# Varying a minibinder against an Aurantimonas protein

The target is a putative transcriptional regulator of a viral defense system from Aurantimonas, possibly just one domain of it.

Target sequence: MRELVDLPDATVRRIIDYVTASAYLTNGRHDFRIPHLVADAWAKEGYCVLRTNDVARRLGTTRRTACKAIARLLDAGVIRRVGTTPEGWGMYVPCLERGEEWRADYQERMNVQ

Starting binder: SEEEEEEDEEARALVARTRRAADRAIEEINNAEDEEDEDEIDELASEFYALAFEFAERFPNHRRGLHAVLSLLHQVPNAFTEAALRRQ

Predicted complex (target, then binder):
Amino acid sequence: MRELVDLPDATVRRIIDYVTASAYLTNGRHDFRIPHLVADAWAKEGYCVLRTNDVARRLGTTRRTACKAIARLLDAGVIRRVGTTPEGWGMYVPCLERGEEWRADYQERMNVQ
Amino acid sequence: SEEEEEEDEEARALVARTRRAADRAIEEINNAEDEEDEDEIDELASEFYALAFEFAERFPNHRRGLHAVLSLLHQVPNAFTEAALRRQ
């Protein structure tokens, strides 16, 4: 397990870009918090296991709402499924390119001004 | 050098501002009771994320600041979990 303090600066910047972009790309309160969980676990373990009961508890919501939020994030390309545990839980990674795209768009806007 | 010291001071000032924004969001999360409070949380969180994003743009090589901002990015979601557990 990699500790967050050991991350290269470039990786830290990618995570910052990703989680901030996710906040702007989602409209649901639950949607923007799940990318944080996925990025954090990815930074430590290389992937994130999302158990819907655990996600629901962490978000203060129902399991059904957590499932729907995960599905929306998959559809939006904010997270990507990379496997399934033996218990049947999904394994995900953050689509870090969404943060990189958001940064590029931001830099384009600031150059116009 | 003088330029490095000024950049470092500016970076630390933005980290402090980002921390204050995170703290405001966390305080509202801890005190939230209804739907109007949730809208305030979203606004405060948006301000926090904007500052974190600005930091990475302005000071992309300021290692201590980047890690401080990343630490703050974990604290806000953790506050939601803690608040939800207290309501149970």

All structures and binding changes described here were predicted by computer, and none was measured in the lab.

## Phe53 to Glu

Phe53, in the binder's second helix, lay against the target's Thr20, Trp102, Arg103 and Tyr106, with a backbone hydrogen bond to Arg103. With Glu in its place, computed binding fell sharply, and the binder could not be placed reliably. Losing the ring probably cost more than a negative charge near Arg103 could repay.

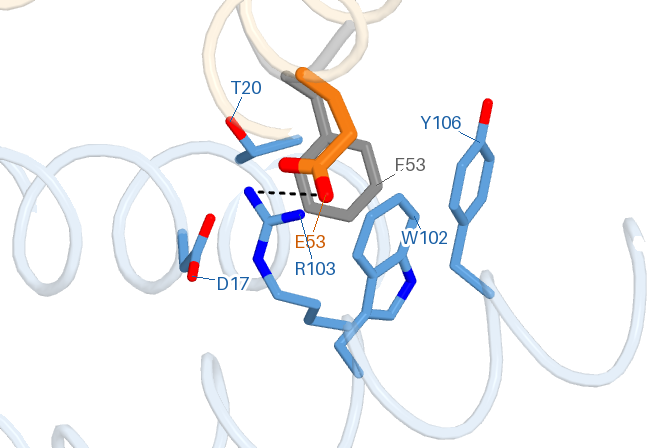
Phe53 to Glu near Thr20, Trp102, Arg103 and Tyr106, with the old side chain gray, the new one orange and target residues blue. In every panel, a dashed line is a polar contact in that particular model; the text counts only contacts that most of the models share.

## Leu66 to Ser, Leu70 to Thr, Phe80 to Asn

In the binder's third helix, Leu66 touched the target's Asp9 and Arg13, Leu70 touched Val12 and Ile15, and Phe80 touched Arg33. The modelled interface deteriorated badly, leaving the binding mode uncertain. Smaller polar side chains likely removed too much hydrophobic surface, though the cost of each is unknown.

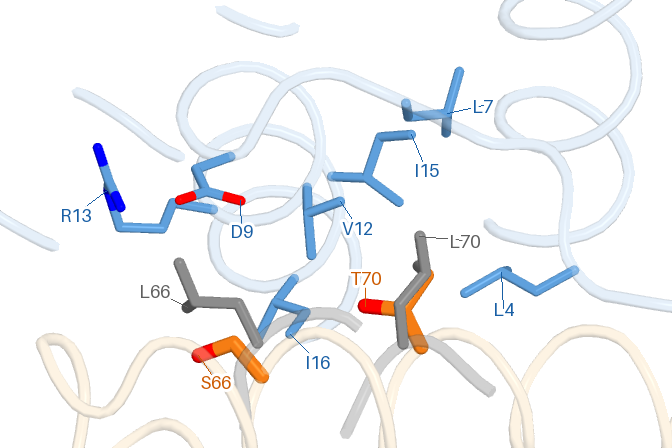
Leu66 to Ser and Leu70 to Thr beside the target's Asp9, Val12, Arg13 and Ile15.

## Pro60 to Val

Pro60, in the loop between those helices, hydrogen-bonded through its backbone to the target's Arg13. Val was expected to reduce affinity, and gave no trustworthy complex. Proline's rigidity may help shape this turn.

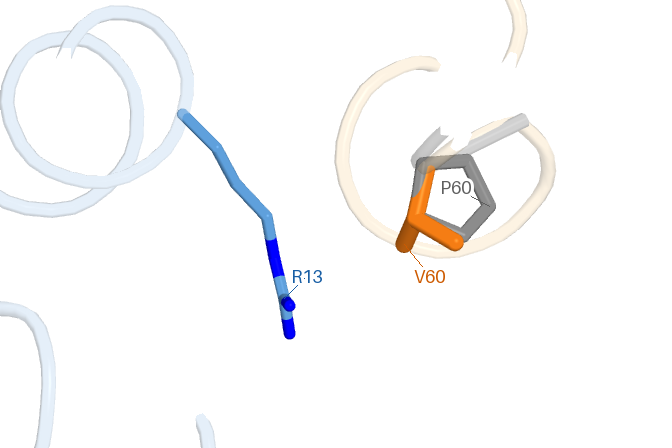
Pro60 to Val next to the target's Arg13.

## Leu66 to Ile

This variant changed only Leu66, the neighbor of the target's Asp9 and Arg13. Computed binding went down, and the binder's position became doubtful. Ile is just as large and hydrophobic but branches closer to the backbone, so shape may matter here.

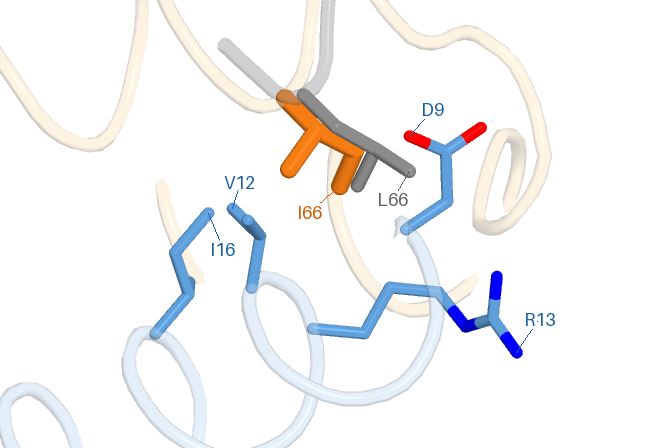
Leu66 to Ile among the target's Asp9, Val12, Arg13 and Ile16.

## Phe53 to Tyr

Tyr added a hydroxyl to the binder ring that met the target's Thr20, Trp102, Arg103 and Tyr106. The substitution was expected to hurt considerably. Without a dependable structure the cause is unclear, but a polar tip on the ring may be hard to accommodate.

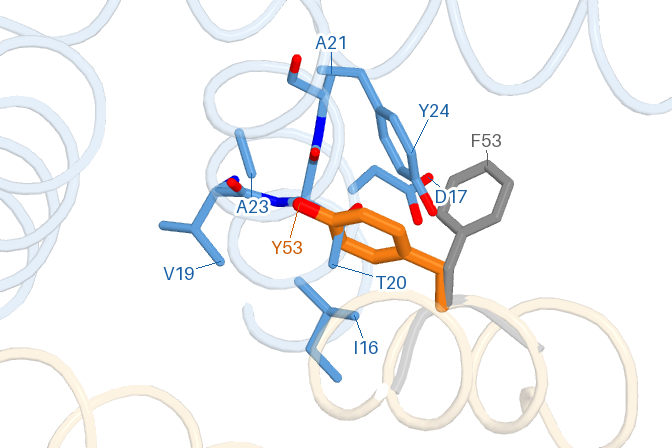
Phe53 to Tyr, laid onto the earlier design's pose, near the target's Ile16, Thr20 and Tyr24.

## Pro77 to Asn

Pro77 sat within the binder's third helix, against the target's His36. The modelled interface improved with Asn, and this variant became the current lead.

Asn77 still touched His36, and the binder's Ala84 reached the target's Leu59, although Tyr49 and Leu73 lost their hydrogen bonds to His36. Proline lacks the backbone NH that a helix needs, so removing it may have let this one settle better.

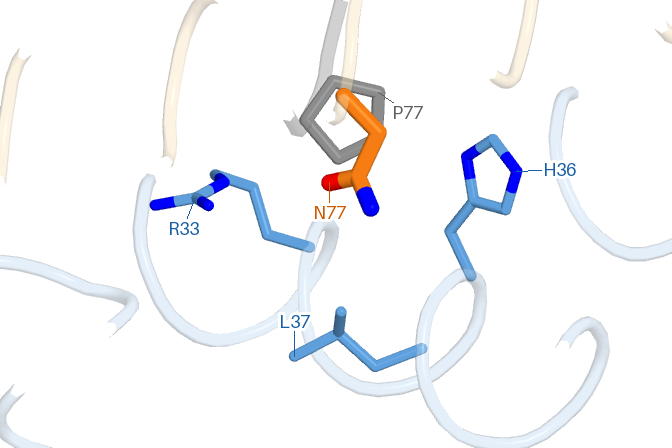
Pro77 to Asn by the target's Arg33, His36 and Leu37.

## Leu66 to Trp

In the current lead, Leu66 rested on the target's Arg13. Trp drove computed binding far down, with no credible docking. Its double ring is probably too bulky for this spot.

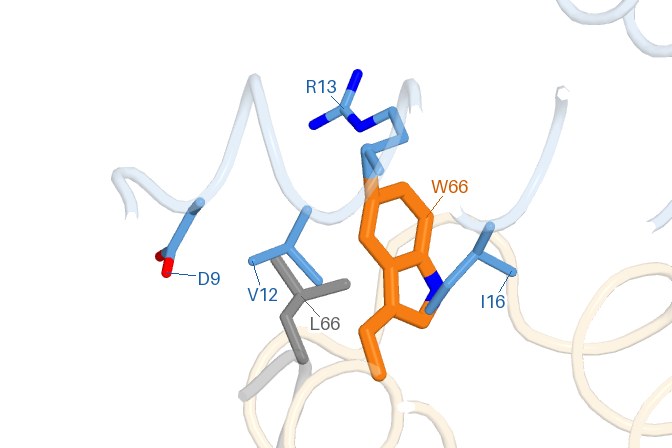
Leu66 to Trp with the target's Asp9, Val12, Arg13 and Ile16.

## Glu38 to Ser, Leu70 to Ile, Thr81 to Trp

The binder's Glu38 formed a salt bridge with the target's Arg29, Leu70 touched Val12, and Thr81 touched Arg58 and hydrogen-bonded to Arg33. Together, the substitutions were expected to reduce affinity greatly, and the predicted complex was unreliable. The lost charge, altered branching or added bulk could each be responsible.

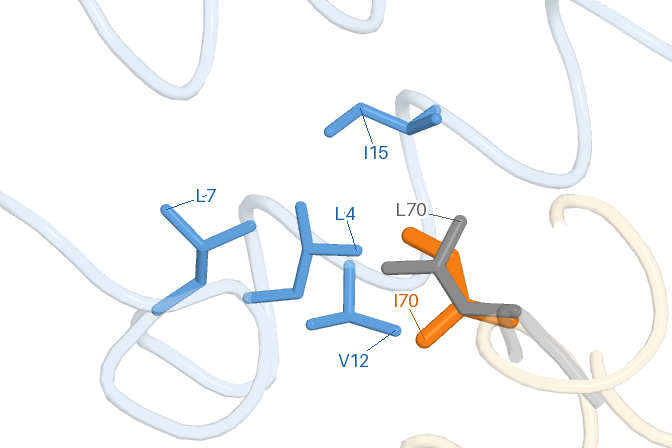
Leu70 to Ile near the target's Leu4, Leu7, Val12 and Ile15.

## Ala52 to Ile, Glu57 to Asp, His74 to Arg

The binder's Ala52 only grazed the target's Ile16 and Thr20. Glu57 made a salt bridge with Arg103 and a hydrogen bond to Gln107, while His74 touched Leu4 and hydrogen-bonded to Asp40. The modelled interface deteriorated severely, and no clear arrangement emerged. Larger residues at 52 or 74 may have crowded it, but no single substitution can be blamed.

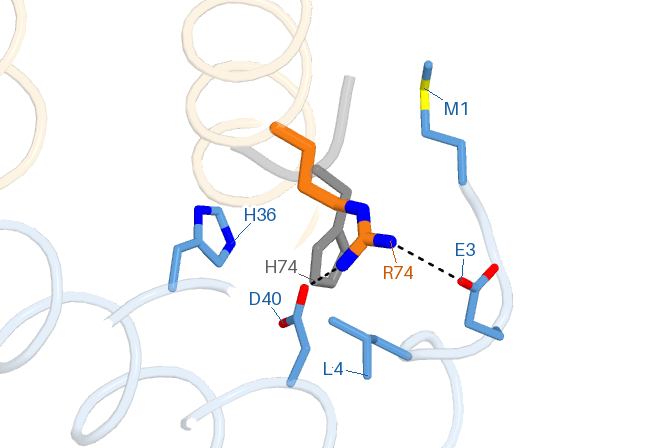
His74 to Arg near the target's Leu4, His36 and Asp40.

## Pro60 to Asp

This variant put a negative charge at binder position 60, where proline's backbone bonded to the target's Arg13. Computed binding dropped steeply. Asp60 touched Arg13 without forming a salt bridge, and hydrogen bonds from the binder's Phe53 to Arg103 and His74 to Asp40 disappeared. As with Val, a looser turn may have unsettled the helices.

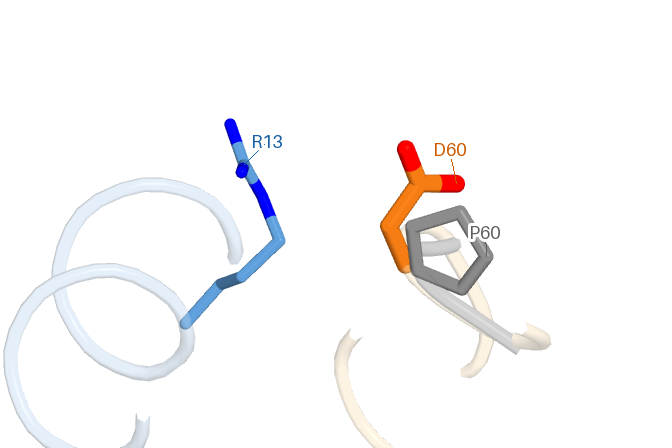
Pro60 to Asp beside the target's Arg13.

## Asn61 to Glu

The next residue in the binder's loop, Asn61, merely brushed the target's Arg13. Glu left computed binding essentially unchanged, and the current lead stayed. It found no consistent partner, which suggests this position contributes little.

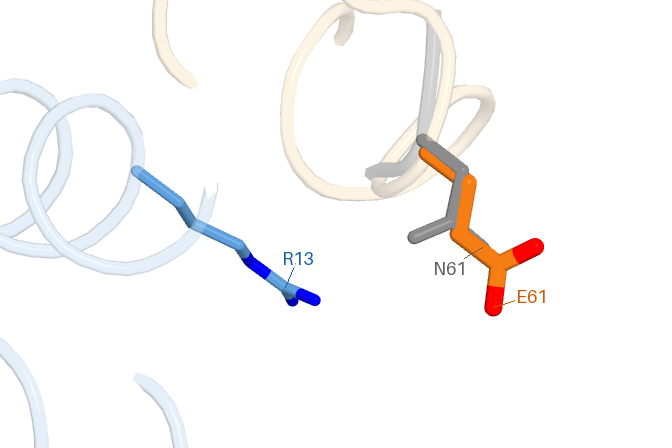
Asn61 to Glu and the target's Arg13.

## Pro60 to Asp, Phe80 to Tyr, Ala84 to Asn

Here the binder's Pro60, by the target's Arg13, changed along with Phe80, which lay on Phe32 and Arg33, and Ala84, which touched Leu59. The combination was expected to hurt badly.

Asn84 gained hydrogen bonds to the target backbone at Arg58 and Leu59, but Tyr80 lost Phe32, and the binder's Glu57 lost its bonds to Arg103 and Gln107. Asp60 had caused a large predicted loss alone, so it may be explanation enough.

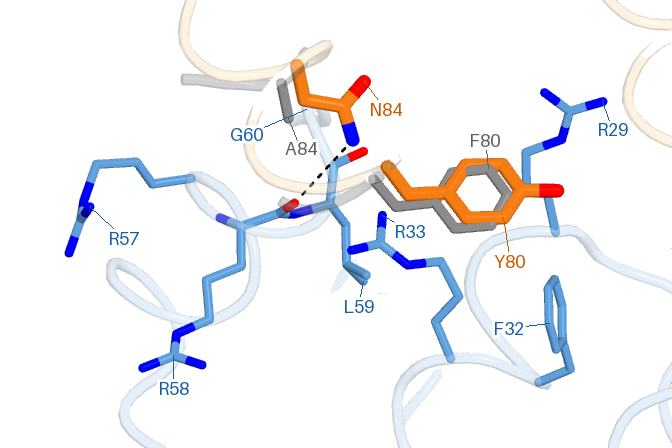
Phe80 to Tyr and Ala84 to Asn near the target's Phe32, Arg33, Arg58 and Leu59.

## Phe53 to Trp

The binder's Phe53 still faced the target's Thr20, Trp102, Arg103 and Tyr106. Trp was expected to enhance affinity, and was carried forward alongside Asn77.

It kept those contacts and extended to the target's Ala21 and Tyr24, while Asn77 gained a hydrogen bond to Arg33. The site seems to suit a broad, mostly nonpolar ring, which Trp supplies without Glu's charge or Tyr's hydroxyl.

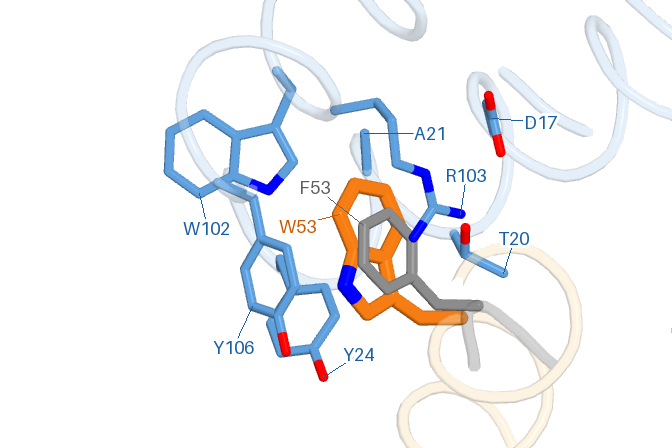
Phe53 to Trp among the target's Thr20, Ala21, Tyr24, Trp102, Arg103 and Tyr106.

## Leu66 to Ile, with Trp53 present

Leu66 now touched the target's Arg13 and Ile16. On this background, Ile made the modelled interface deteriorate markedly. It contacted Val12 and Ile16 but left Arg13, and the binder's Glu57 lost Tyr106 and Gln107. Leucine's shape apparently helps seat the binder in a way that Ile's does not.

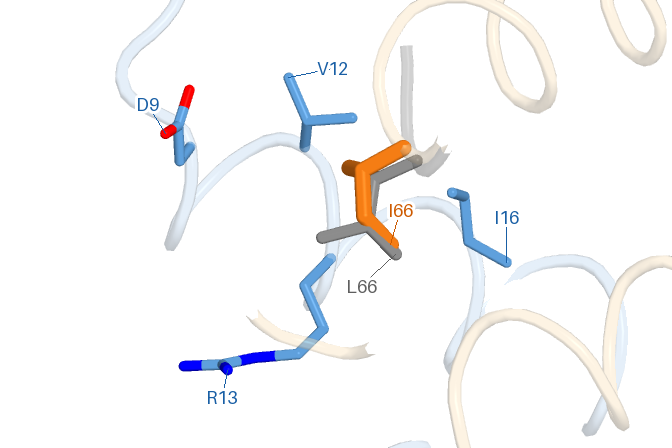
Leu66 to Ile alongside the target's Val12, Arg13 and Ile16.

## His67 to Arg

His67, in the binder's third helix, touched the target's Val5 and Val12 and hydrogen-bonded to Asp9. Computed binding went up with Arg, making this variant the current lead.

Arg67 formed a salt bridge with Asp9 and hydrogen bonds to the target backbone at Leu4 and Leu7. Its long, positively charged side chain probably suits a site offering both an acid and backbone carbonyls.

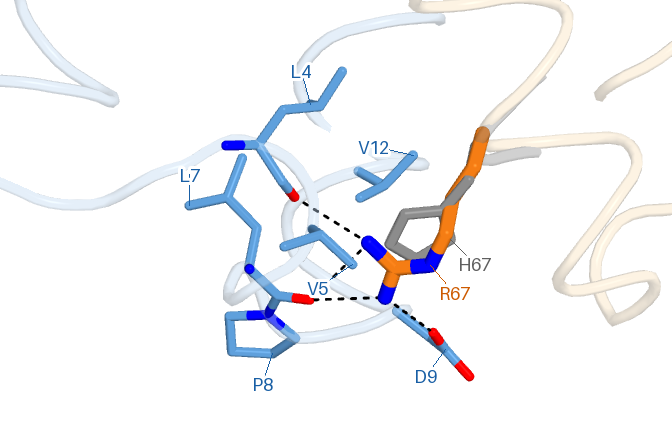
His67 to Arg near the target's Leu4, Val5, Leu7 and Asp9.

## Tyr49 to Leu, Glu57 to Gly, Asn77 to Val

The binder's Tyr49 touched the target's Phe32. Glu57 bonded to Arg103 and Gln107 and touched Tyr106, while Asn77 bonded to Arg33 and touched His36. The modelled interface improved, and all three substitutions were kept.

Leu49 met Thr20 and Phe32, Val77 lay against Phe32, Arg33 and His36, and Gly57 scarcely reached Arg103. Better hydrophobic packing around the target's Phe32 may have outweighed the lost polar bonds, though the credit cannot be divided.

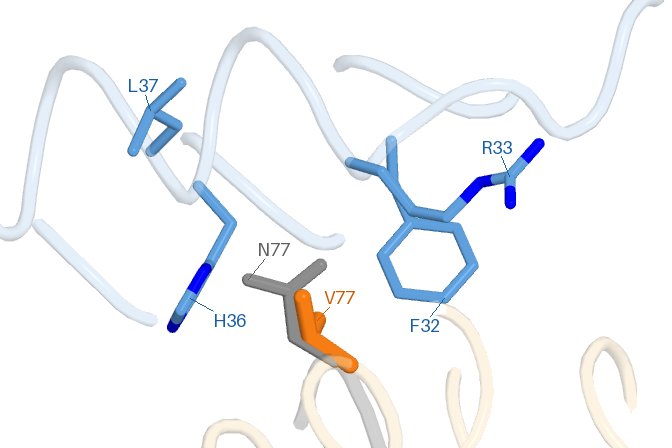
Asn77 to Val against the target's Phe32, Arg33 and His36.

## Ala56 to Glu, Leu73 to Lys, Phe80 to Met

The binder's Ala56 touched the target's Ile16, Leu73 touched Val19 and His36, and Phe80 touched Phe32 and Arg33. This variant was expected to reduce affinity drastically, and its placement was uncertain. Charges against the hydrophobic Ile16 and Val19 are plausible culprits, but losing the ring at 80 could also have contributed.

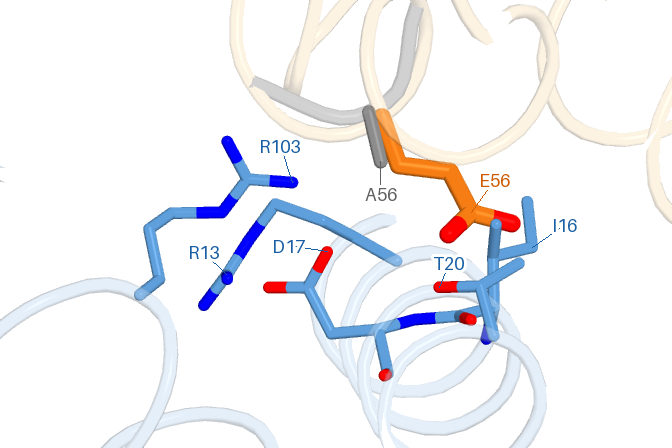
Ala56 to Glu, laid onto the earlier design's pose, near the target's Arg13, Ile16 and Asp17.

## Leu85 to Val

Leu85, near the end of the binder, rested on the target's Arg57. Computed binding held about level with Val, which was not adopted. The shorter side chain hardly reached Arg57, suggesting that this outlying contact matters little.

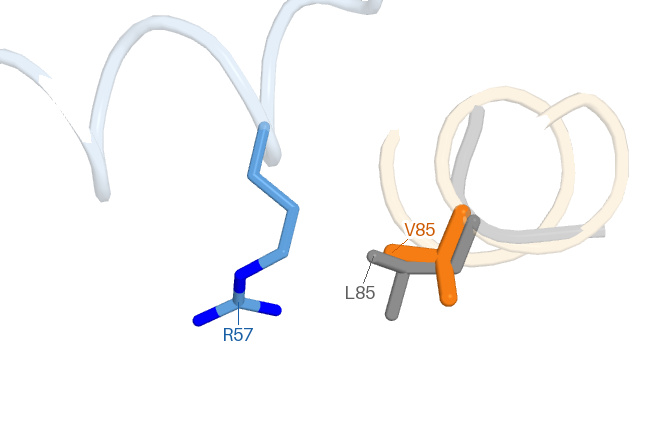
Leu85 to Val by the target's Arg57.

## What this target wants from a binder

The best design carried Tyr49 to Leu, Phe53 to Trp, Glu57 to Gly, His67 to Arg and Pro77 to Val. Its computed binding was far above that of the starting binder, and its interface was predicted with confidence.

Final binder: SEEEEEEDEEARALVARTRRAADRAIEEINNAEDEEDEDEIDELASEFLALAWEFAGRFPNHRRGLRAVLSLLHQVVNAFTEAALRRQ

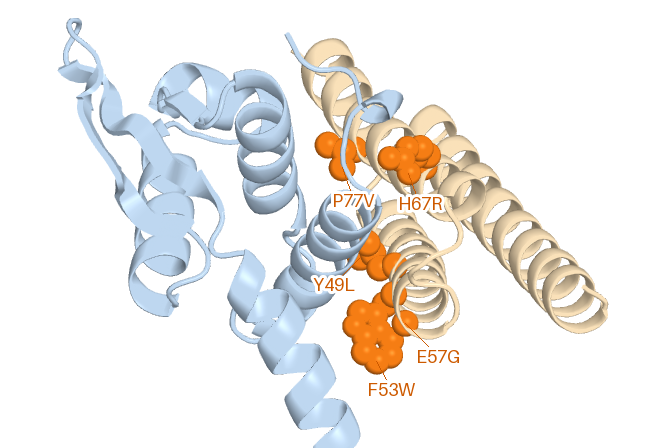
The final complex, with the target pale blue, the binder pale orange and side chains that differ from the start as orange spheres.

The predictions favor Trp at binder position 53, against the target's Thr20, Trp102, Arg103 and Tyr106, and Arg at 67, paired with Asp9 and the nearby backbone. They also favor keeping Pro60 and Leu66 beside the target's Arg13.

Evidence for the rest is less direct. The binder's Ala56, Val69, Leu70 and Leu73 cover the target's hydrophobic Val12, Ile16 and Val19, while Leu49, Val77 and Phe80 gather around Phe32, so nonpolar side chains look preferable at these positions. The binder's Arg63 adds another salt bridge to Asp9, and His74 hydrogen-bonds to His36. Positions 61 and 85 each tolerated a substitution, and the salt bridge from 57 proved dispensable in the combination tried.

The predictions argue against Glu or Tyr at binder position 53, Ile or Trp at 66, Val or Asp at 60, and proline at 77. Variants that put polar or charged groups on the hydrophobic face also fared poorly in the models, though those substitutions mostly came in groups.